# Substitutions in a minibinder against a family 4 glycosyltransferase

The target was a glycosyltransferase family 4 protein from the Microgenomates group, possibly a single domain of it.

Target sequence: MKVAIVHDYIKEYGGAERVLEALHEIWPEAPVFTTVYYPQFLGPHRERFANWDIRTSFLQKVPFGYKLISPFRILTPFIFEQFDFSSFDTVIVSQTGAYFPNMIRVGKDTTHFWAKSGCVYC

Starting binder, 67 residues: DEEVEEEIKEMLRKLKEAIDKAKKRRKKLIIVITVDWDNGKVSVSIVVEDDKAVSTDNEVFFDVVKE

In silico complex, binder last:
């Protein structure tokens, strides 16, 4: 079974990243798809991610992108749709709601979801 | 706070067991885990892939985070 993990962004180590780390302990071969990865801001926690297969979006290449996290929210549905998960059997989304990865492309169709309190099919 | 982290890890291990049992399904699984750490809440929603995109809200609460 092939598992992929999706996370909003990795620029700090808080409660959400503790859950992400726990997920990766369970599925250590799963690639982690995220919008941006800024290990330079993780301080002593940087080494926790050092051997992970982390795949970032085109936002990773934006100069000073770490200052633009809030404006990037407008793009996130499009960004997460562009990741191709067709080869994975299970996609686990670890989110805080900050970036709401509410669209995932799985094979030829896009699967939409929302936070648990809302309509996922939109 | 290690106690809260261990409870979360145990919940995730149980989730892995459920996913492994479901691997005989021919459909892909999308699992959404929403972390609201400041309010001591982690929610799990399971979305089974099909042409009509269906959400099933399975809200799982664990002990409130004690800071």

The site had a helical part, including target Ala16, Val19, Ala22, Leu23 and Ile26, and an exposed strand edge running from target Thr90 to Gln95. The binder laid its helix against the first and paired its first strand with the second through backbone hydrogen bonds.

Nothing here was measured: all structures and effects on binding are computed predictions. Each mutant was compared with the baseline, the best design up to that point. Substitutions always refer to the binder.

## Glutamate 5 to arginine

This mutant was predicted to bind about as well as the baseline. Glu5, on the binder's helix, had formed a salt bridge with target Arg18, whereas arginine found no steady partner. Reversing the charge cost nothing evident, suggesting that the bridge contributed little.

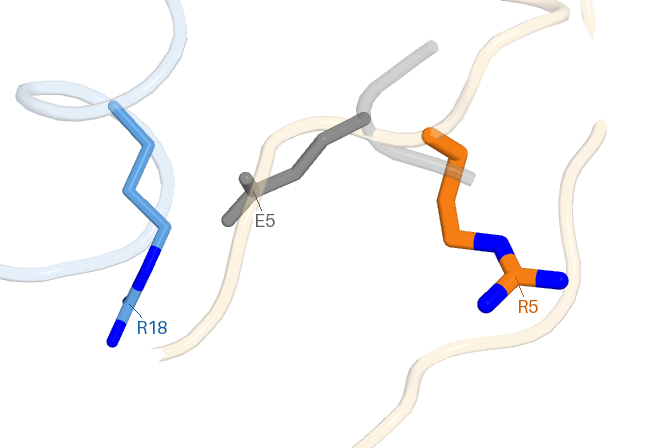
Glutamate 5 to arginine near target Arg18, with the old side chain gray, the new one orange and target residues blue, as in the other close-ups. These views use one predicted model apiece and draw its polar contacts as dashes; the text goes by what most predictions agree on, which may be fewer bonds.

## Glutamate 49 to histidine

Predicted binding stayed level. On the binder's second strand, Glu49 had only grazed target Val106. The histidine ring rested against target Val106 and Thr110, but the added contact brought no clear benefit.

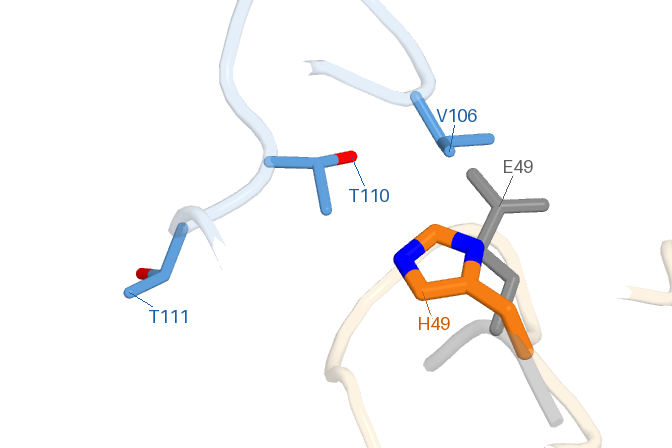
Glutamate 49 to histidine beside target Val106, Thr110 and Thr111.

## Valine 35 to glutamine

The expected strength of binding was essentially unchanged. Glutamine kept this first-strand position's packing against target Ala16 and Val19 and its backbone bond to target Gln95, and added a hydrogen bond to target Ser94. Two losses may have offset that: binder Lys9's salt bridge to target Glu25, and binder Trp37's contact with target Arg18.

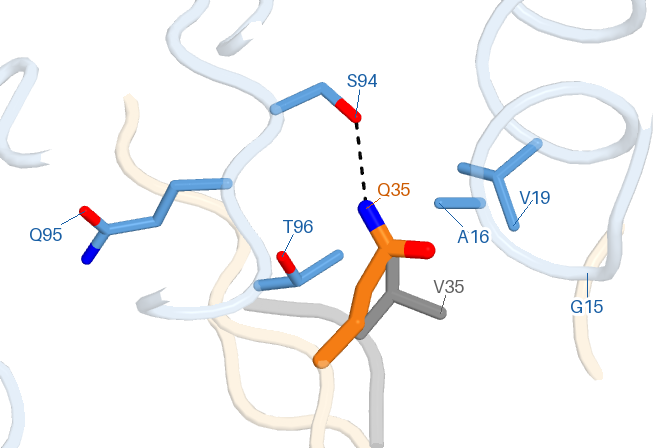
Valine 35 to glutamine among target Ala16, Val19, Ser94 and Gln95.

## Glutamate 49 to glutamine

This mutant, too, was predicted to match the baseline. The neutral amide gave up glutamate's faint touch on target Val106. With three different residues faring alike, position 49 appeared tolerant.

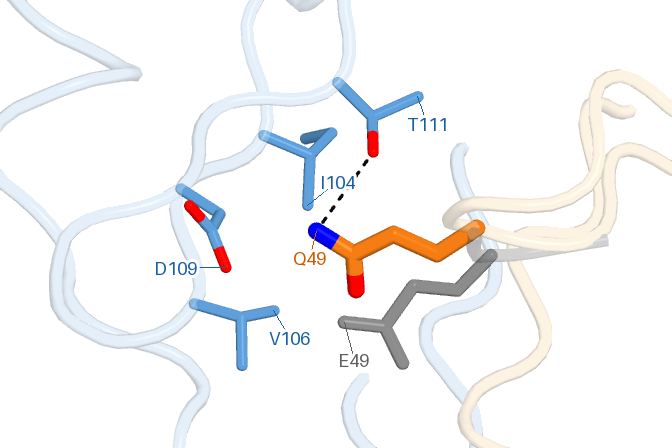
Glutamate 49 to glutamine near target Ile104, Val106, Asp109 and Thr111.

## Alanine 18 to isoleucine, isoleucine 33 to valine, valine 35 to tyrosine

The combination was predicted to bind worse. Helix position 18 had no steady target contact before or after. In the first strand, the shorter Val33 lost packing against target Leu23 and Ile92, while Tyr35 traded target Val19 for Gly15. The binder shifted, perhaps to accommodate the ring, though no single substitution could be blamed.

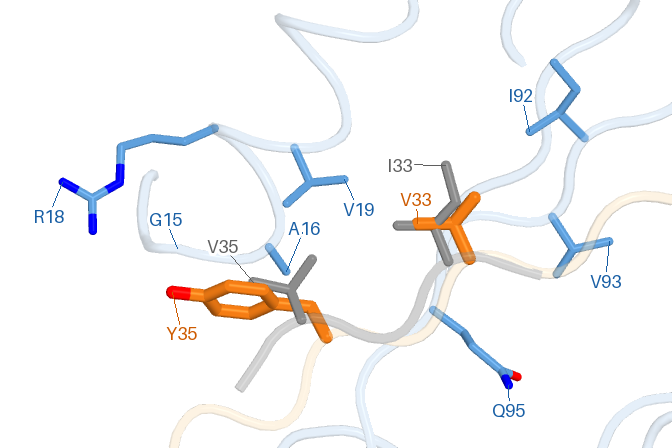
Valine 35 to tyrosine and isoleucine 33 to valine, with target Gly15, Ala16, Val19 and Ile92.

## Glutamate 5 to glutamine, leucine 12 to isoleucine, arginine 13 to lysine

These helix substitutions left predicted binding about where it was. Gln5 gave up the salt bridge to target Arg18, and Lys13 brushed target Ile26 as arginine had. Ile12 retained leucine's contacts with target Ala22, Leu23 and Ile26, a nonpolar patch that apparently accepted either shape.

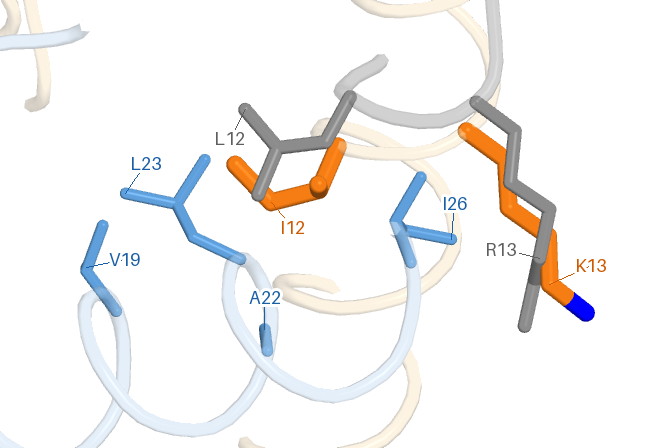
Leucine 12 to isoleucine and arginine 13 to lysine, facing target Ala22, Leu23 and Ile26.

## Glutamate 5 to leucine

The result was expected to be neither a stronger nor a weaker binder. Leucine lay against target Arg18 in place of the salt bridge, while the binder shifted and its Trp37 left that arginine. Again, position 5 did not seem to need a negative charge.

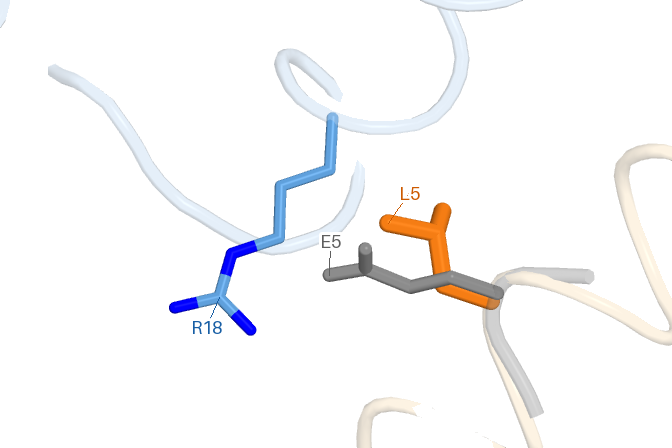
Glutamate 5 to leucine against target Arg18.

## Isoleucine 33 to methionine

No real change in binding was predicted. Flexible, nonpolar methionine preserved the packing against target Leu23 and Ile92 and the backbone bonds to target Val93 and Gln95. Binder Lys9 lost its hold on target Ala22 and Glu25 without apparent cost.

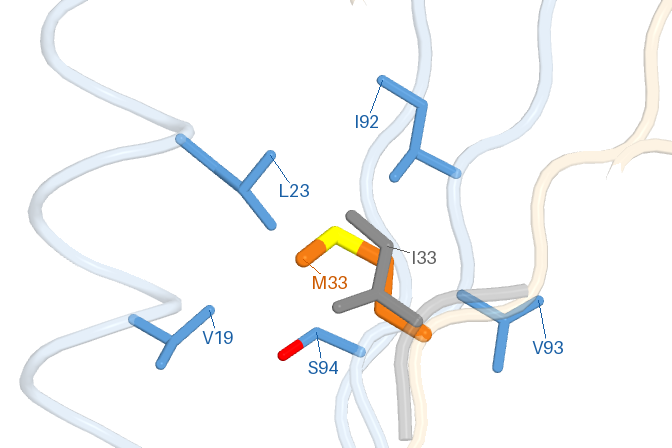
Isoleucine 33 to methionine beside target Val19, Leu23 and Ile92.

## Lysine 23 to histidine, isoleucine 33 to valine, aspartate 50 to asparagine

This mutant was predicted to bind better and became the baseline. On the helix, His23 kept lysine's contact with target Met1 and added target Asp89. Val33 held its backbone bonds but no longer packed against target Leu23 and Ile92, and loop position 50 still lacked a steady partner. The gain could not be assigned to one substitution, but valine 33, also present in an earlier weaker mutant, was evidently acceptable here.

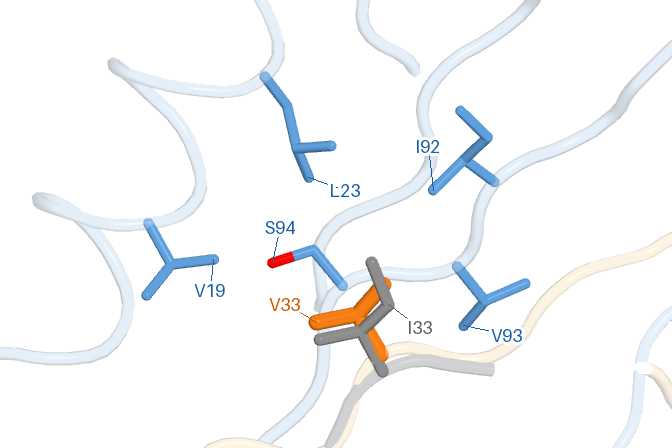
Isoleucine 33 to valine near target Leu23, Ile92 and Val93.

## Valine 33 to tyrosine, tryptophan 37 to serine, glutamate 59 to leucine

Far weaker binding was expected for this trio. Tyr33 added packing against target Val19, Leu23, Ile92 and Ser94, plus a hydrogen bond to that serine, but the binder moved. In the loop after the strand, Ser37 lost tryptophan's contacts with target Gly15 and Arg18. Position 59 stayed off the interface. Crowding at 33 or losing the broad ring at 37 could each have hurt.

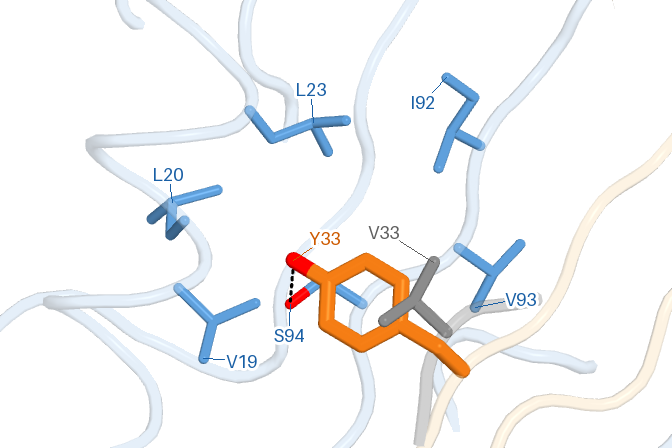
Valine 33 to tyrosine among target Val19, Leu23, Ile92 and Ser94.

## Leucine 12 to arginine, isoleucine 31 to methionine, valine 32 to glutamine

The mutant was predicted to bind far worse, in a shifted position. Arg12 gained a salt bridge to target Glu25 and contact with Ile26, but left Leu23. In the strand, Met31 reached target Ile92 and Gln32 added a hydrogen bond to target Trp114. Binder Ile8, Lys9 and Lys16 all lost contacts, so a charge in the nonpolar patch may have unseated the helix.

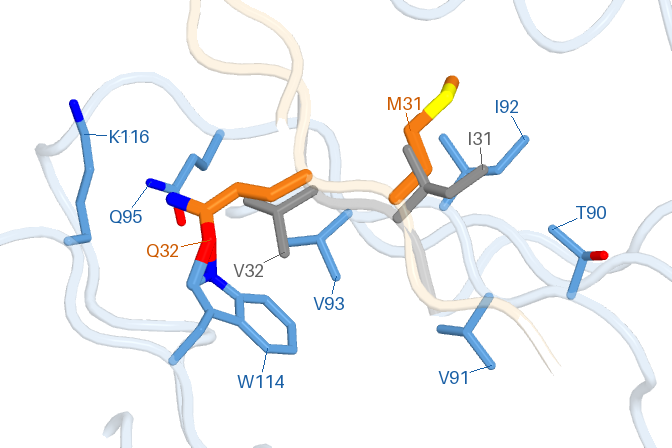
Isoleucine 31 to methionine and valine 32 to glutamine, with target Ile92, Gln95 and Trp114.

## Lysine 28 to arginine, valine 33 to threonine, valine 35 to leucine

This was also expected to be a much weaker binder. Arg28, in the loop before the strand, turned glancing contacts into hydrogen bonds with the backbone of target Phe85 and Phe88. Thr33 added one to target Val93, while Leu35 traded target Val19 for Gly15 and the binder shifted. A hydroxyl in nonpolar surroundings, or poorer fit at 35, may have outweighed the new bonds.

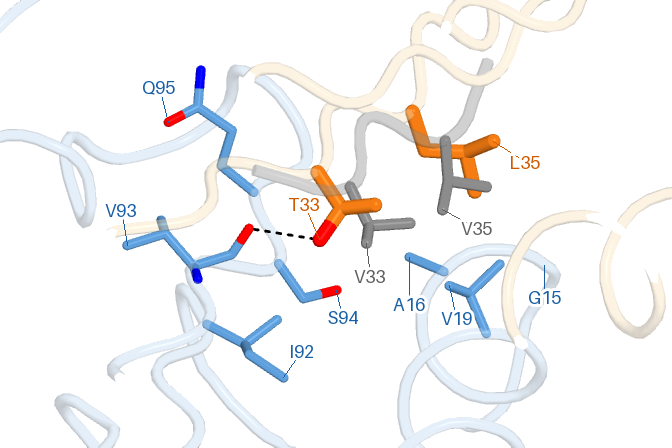
Valine 35 to leucine and valine 33 to threonine, near target Gly15, Ala16, Val19 and Val93.

## Valine 32 to lysine

Lysine was predicted to bind better, and this mutant became the baseline. Like valine, it packed against target Gln95 and Trp114, while binder Thr34 lost a hydrogen bond to Gln95. A long lysine can lie along an aromatic ring with its charge in water, which may have helped, but the contacts alone did not explain the gain.

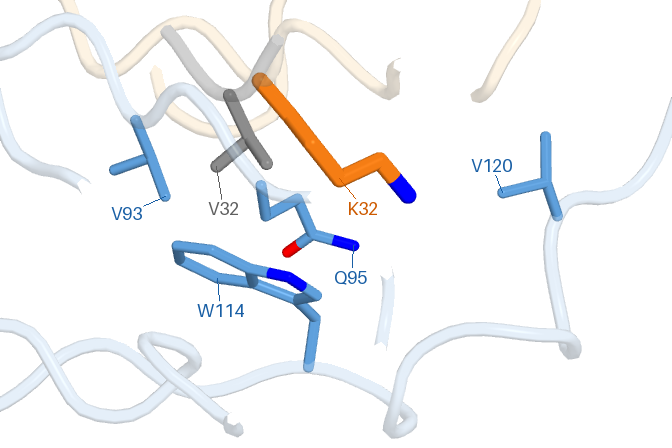
Valine 32 to lysine beside target Gln95 and Trp114.

## Glutamate 6 to arginine, lysine 52 to glycine, glutamate 67 to asparagine

Predicted binding fell sharply. Positions 6 and 67 had no steady target contacts, and Lys52 had only skimmed target His112. Yet binder Val48 and Asp51 both lost His112, and binder Ile30 lost target Ile104. Glycine may have loosened the loop supporting this region, though it was not tried alone.

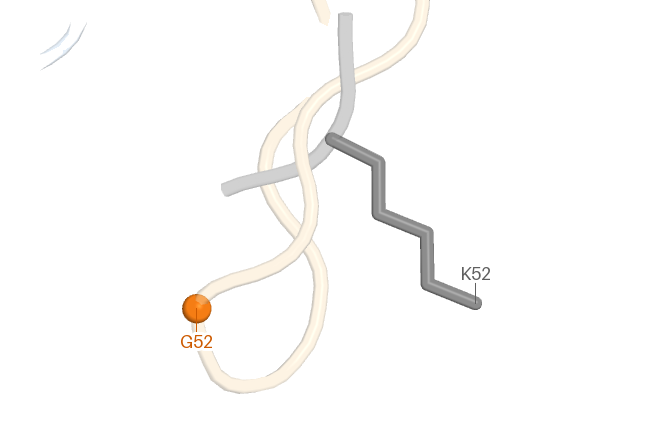
Lysine 52 to glycine, with the old binder laid onto the new pose and no target residue close enough to draw.

## Lysine 27 to threonine, isoleucine 31 to phenylalanine, tryptophan 37 to tyrosine

This mutant was predicted to bind far worse and could not be placed reliably on the target. Previously, Lys27 had grazed target Asp89, Ile31 had paired with target Val91 and Val93, and Trp37 had covered target Gly15 and Arg18. Without a dependable structure, the cause remained open.

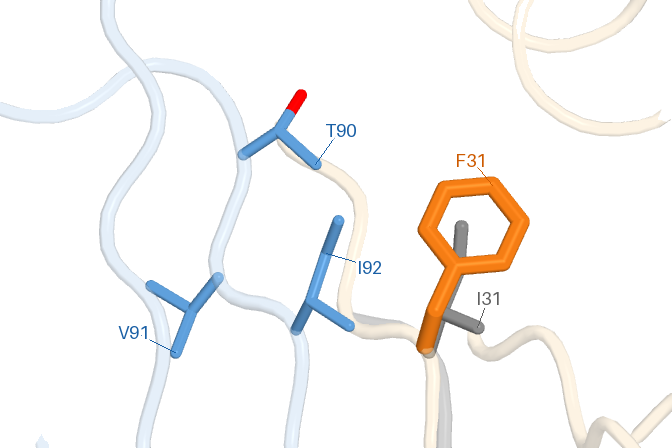
Isoleucine 31 to phenylalanine near target Thr90, Val91 and Ile92.

## Isoleucine 31 to valine, threonine 34 to proline, aspartate 51 to threonine

A much weaker binder was expected from these substitutions. Val31 kept its backbone bonds and touched target Ile92, but Thr51 lost aspartate's hydrogen bond to target His112, which binder Val48 also left. Pro34, like threonine, made only marginal contact. Lacking a backbone amide hydrogen, proline may have disrupted the binder's own sheet.

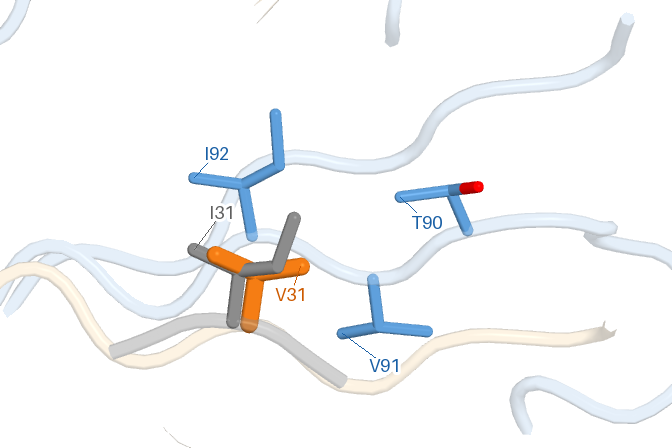
Isoleucine 31 to valine beside target Thr90, Val91 and Ile92.

## Isoleucine 30 to valine, threonine 34 to proline, glycine 40 to asparagine

Again the prediction was far worse binding. In the first strand, Ile30 had nestled against target Ile104, His112 and Trp114, and the shorter valine lost all three. Binder Asp51 also released His112, while position 40 stayed off the interface. The shared proline was a suspect in both this mutant and the previous one.

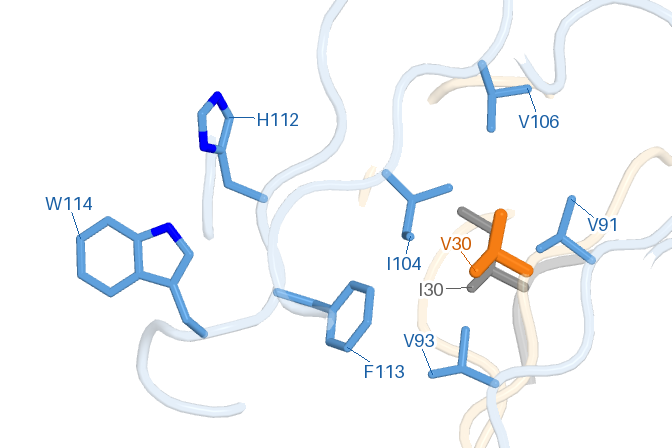
Isoleucine 30 to valine near target Ile104, His112 and Trp114.

## Isoleucine 31 to valine, threonine 56 to alanine, valine 60 to isoleucine

This set was predicted to bind worse. Positions 56 and 60 had no steady target contacts in either form. Val31 again added packing against target Ile92, but binder Val48 and Asp51 lost target His112.

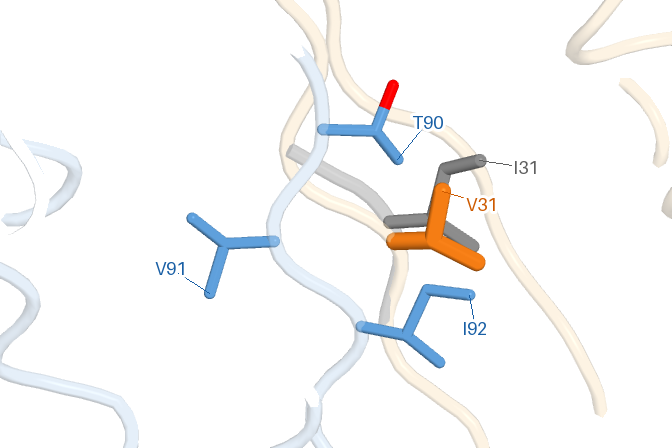
Isoleucine 31 to valine along target Thr90, Val91 and Ile92.

## Isoleucine 31 to valine

Alone, this substitution was still expected to give a weaker binder, so it could account for the previous decline. Valine kept the backbone bonds and gained target Ile92, yet binder Ile8 lost target Val19, and binder Ile30 lost target Ile104 and His112. Removing one carbon may have subtly changed how the helix and strand sat.

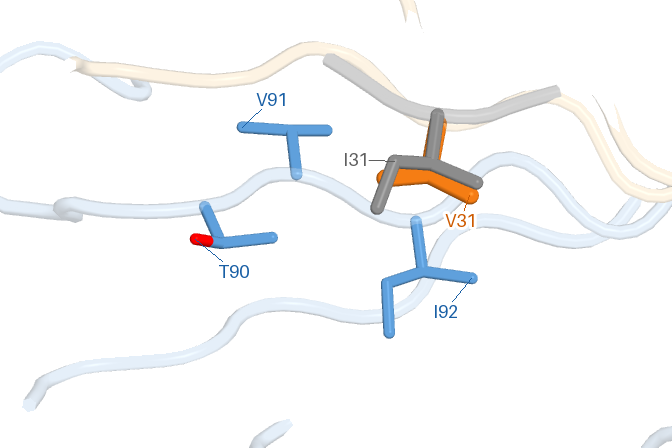
Isoleucine 31 to valine as a single substitution, with target Thr90, Val91 and Ile92.

## The final design

The best design carried lysine 23 to histidine, valine 32 to lysine, isoleucine 33 to valine and aspartate 50 to asparagine. It was predicted to bind far better than the starting design, with a confidently modelled interface.

Final sequence: DEEVEEEIKEMLRKLKEAIDKAHKRRKKLIIKVTVDWDNGKVSVSIVVENDKAVSTDNEVFFDVVKE

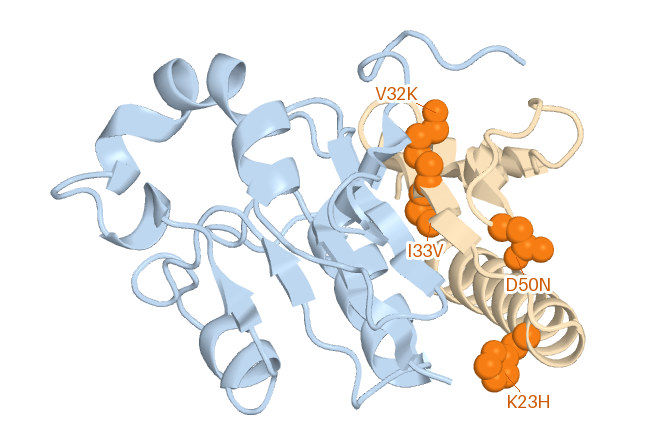
The final complex, with the target pale blue, the binder pale orange and the side chains that differ from the start as orange spheres.

## What this target wants

The predictions favored an intact binder strand, with positions 29, 31, 33 and 35 pairing through their backbones with the target's edge from Asp89 to Gln95. Isoleucine was preferred to valine at 31, and lysine to valine at 32, against target Trp114. Position 33 accepted valine, isoleucine or methionine, and 35 accepted valine or glutamine.

The best model also kept nonpolar binder residues at 8, 12 and 19 along the helix, His23 by target Met1 and Asp89, and Trp37 over target Gly15 and Arg18. Binder Ile30, Val48 and Asp51 surrounded target His112, and several weaker mutants lost some of those contacts. Positions 5 and 49 were forgiving.

The predictions argued against tyrosine at 33 or 35, arginine at 12, proline at 34 and glycine at 52, although each appeared only in combinations. Extra local contacts were a poor guide, and preserving the overall fit of helix and sheet seemed to matter more.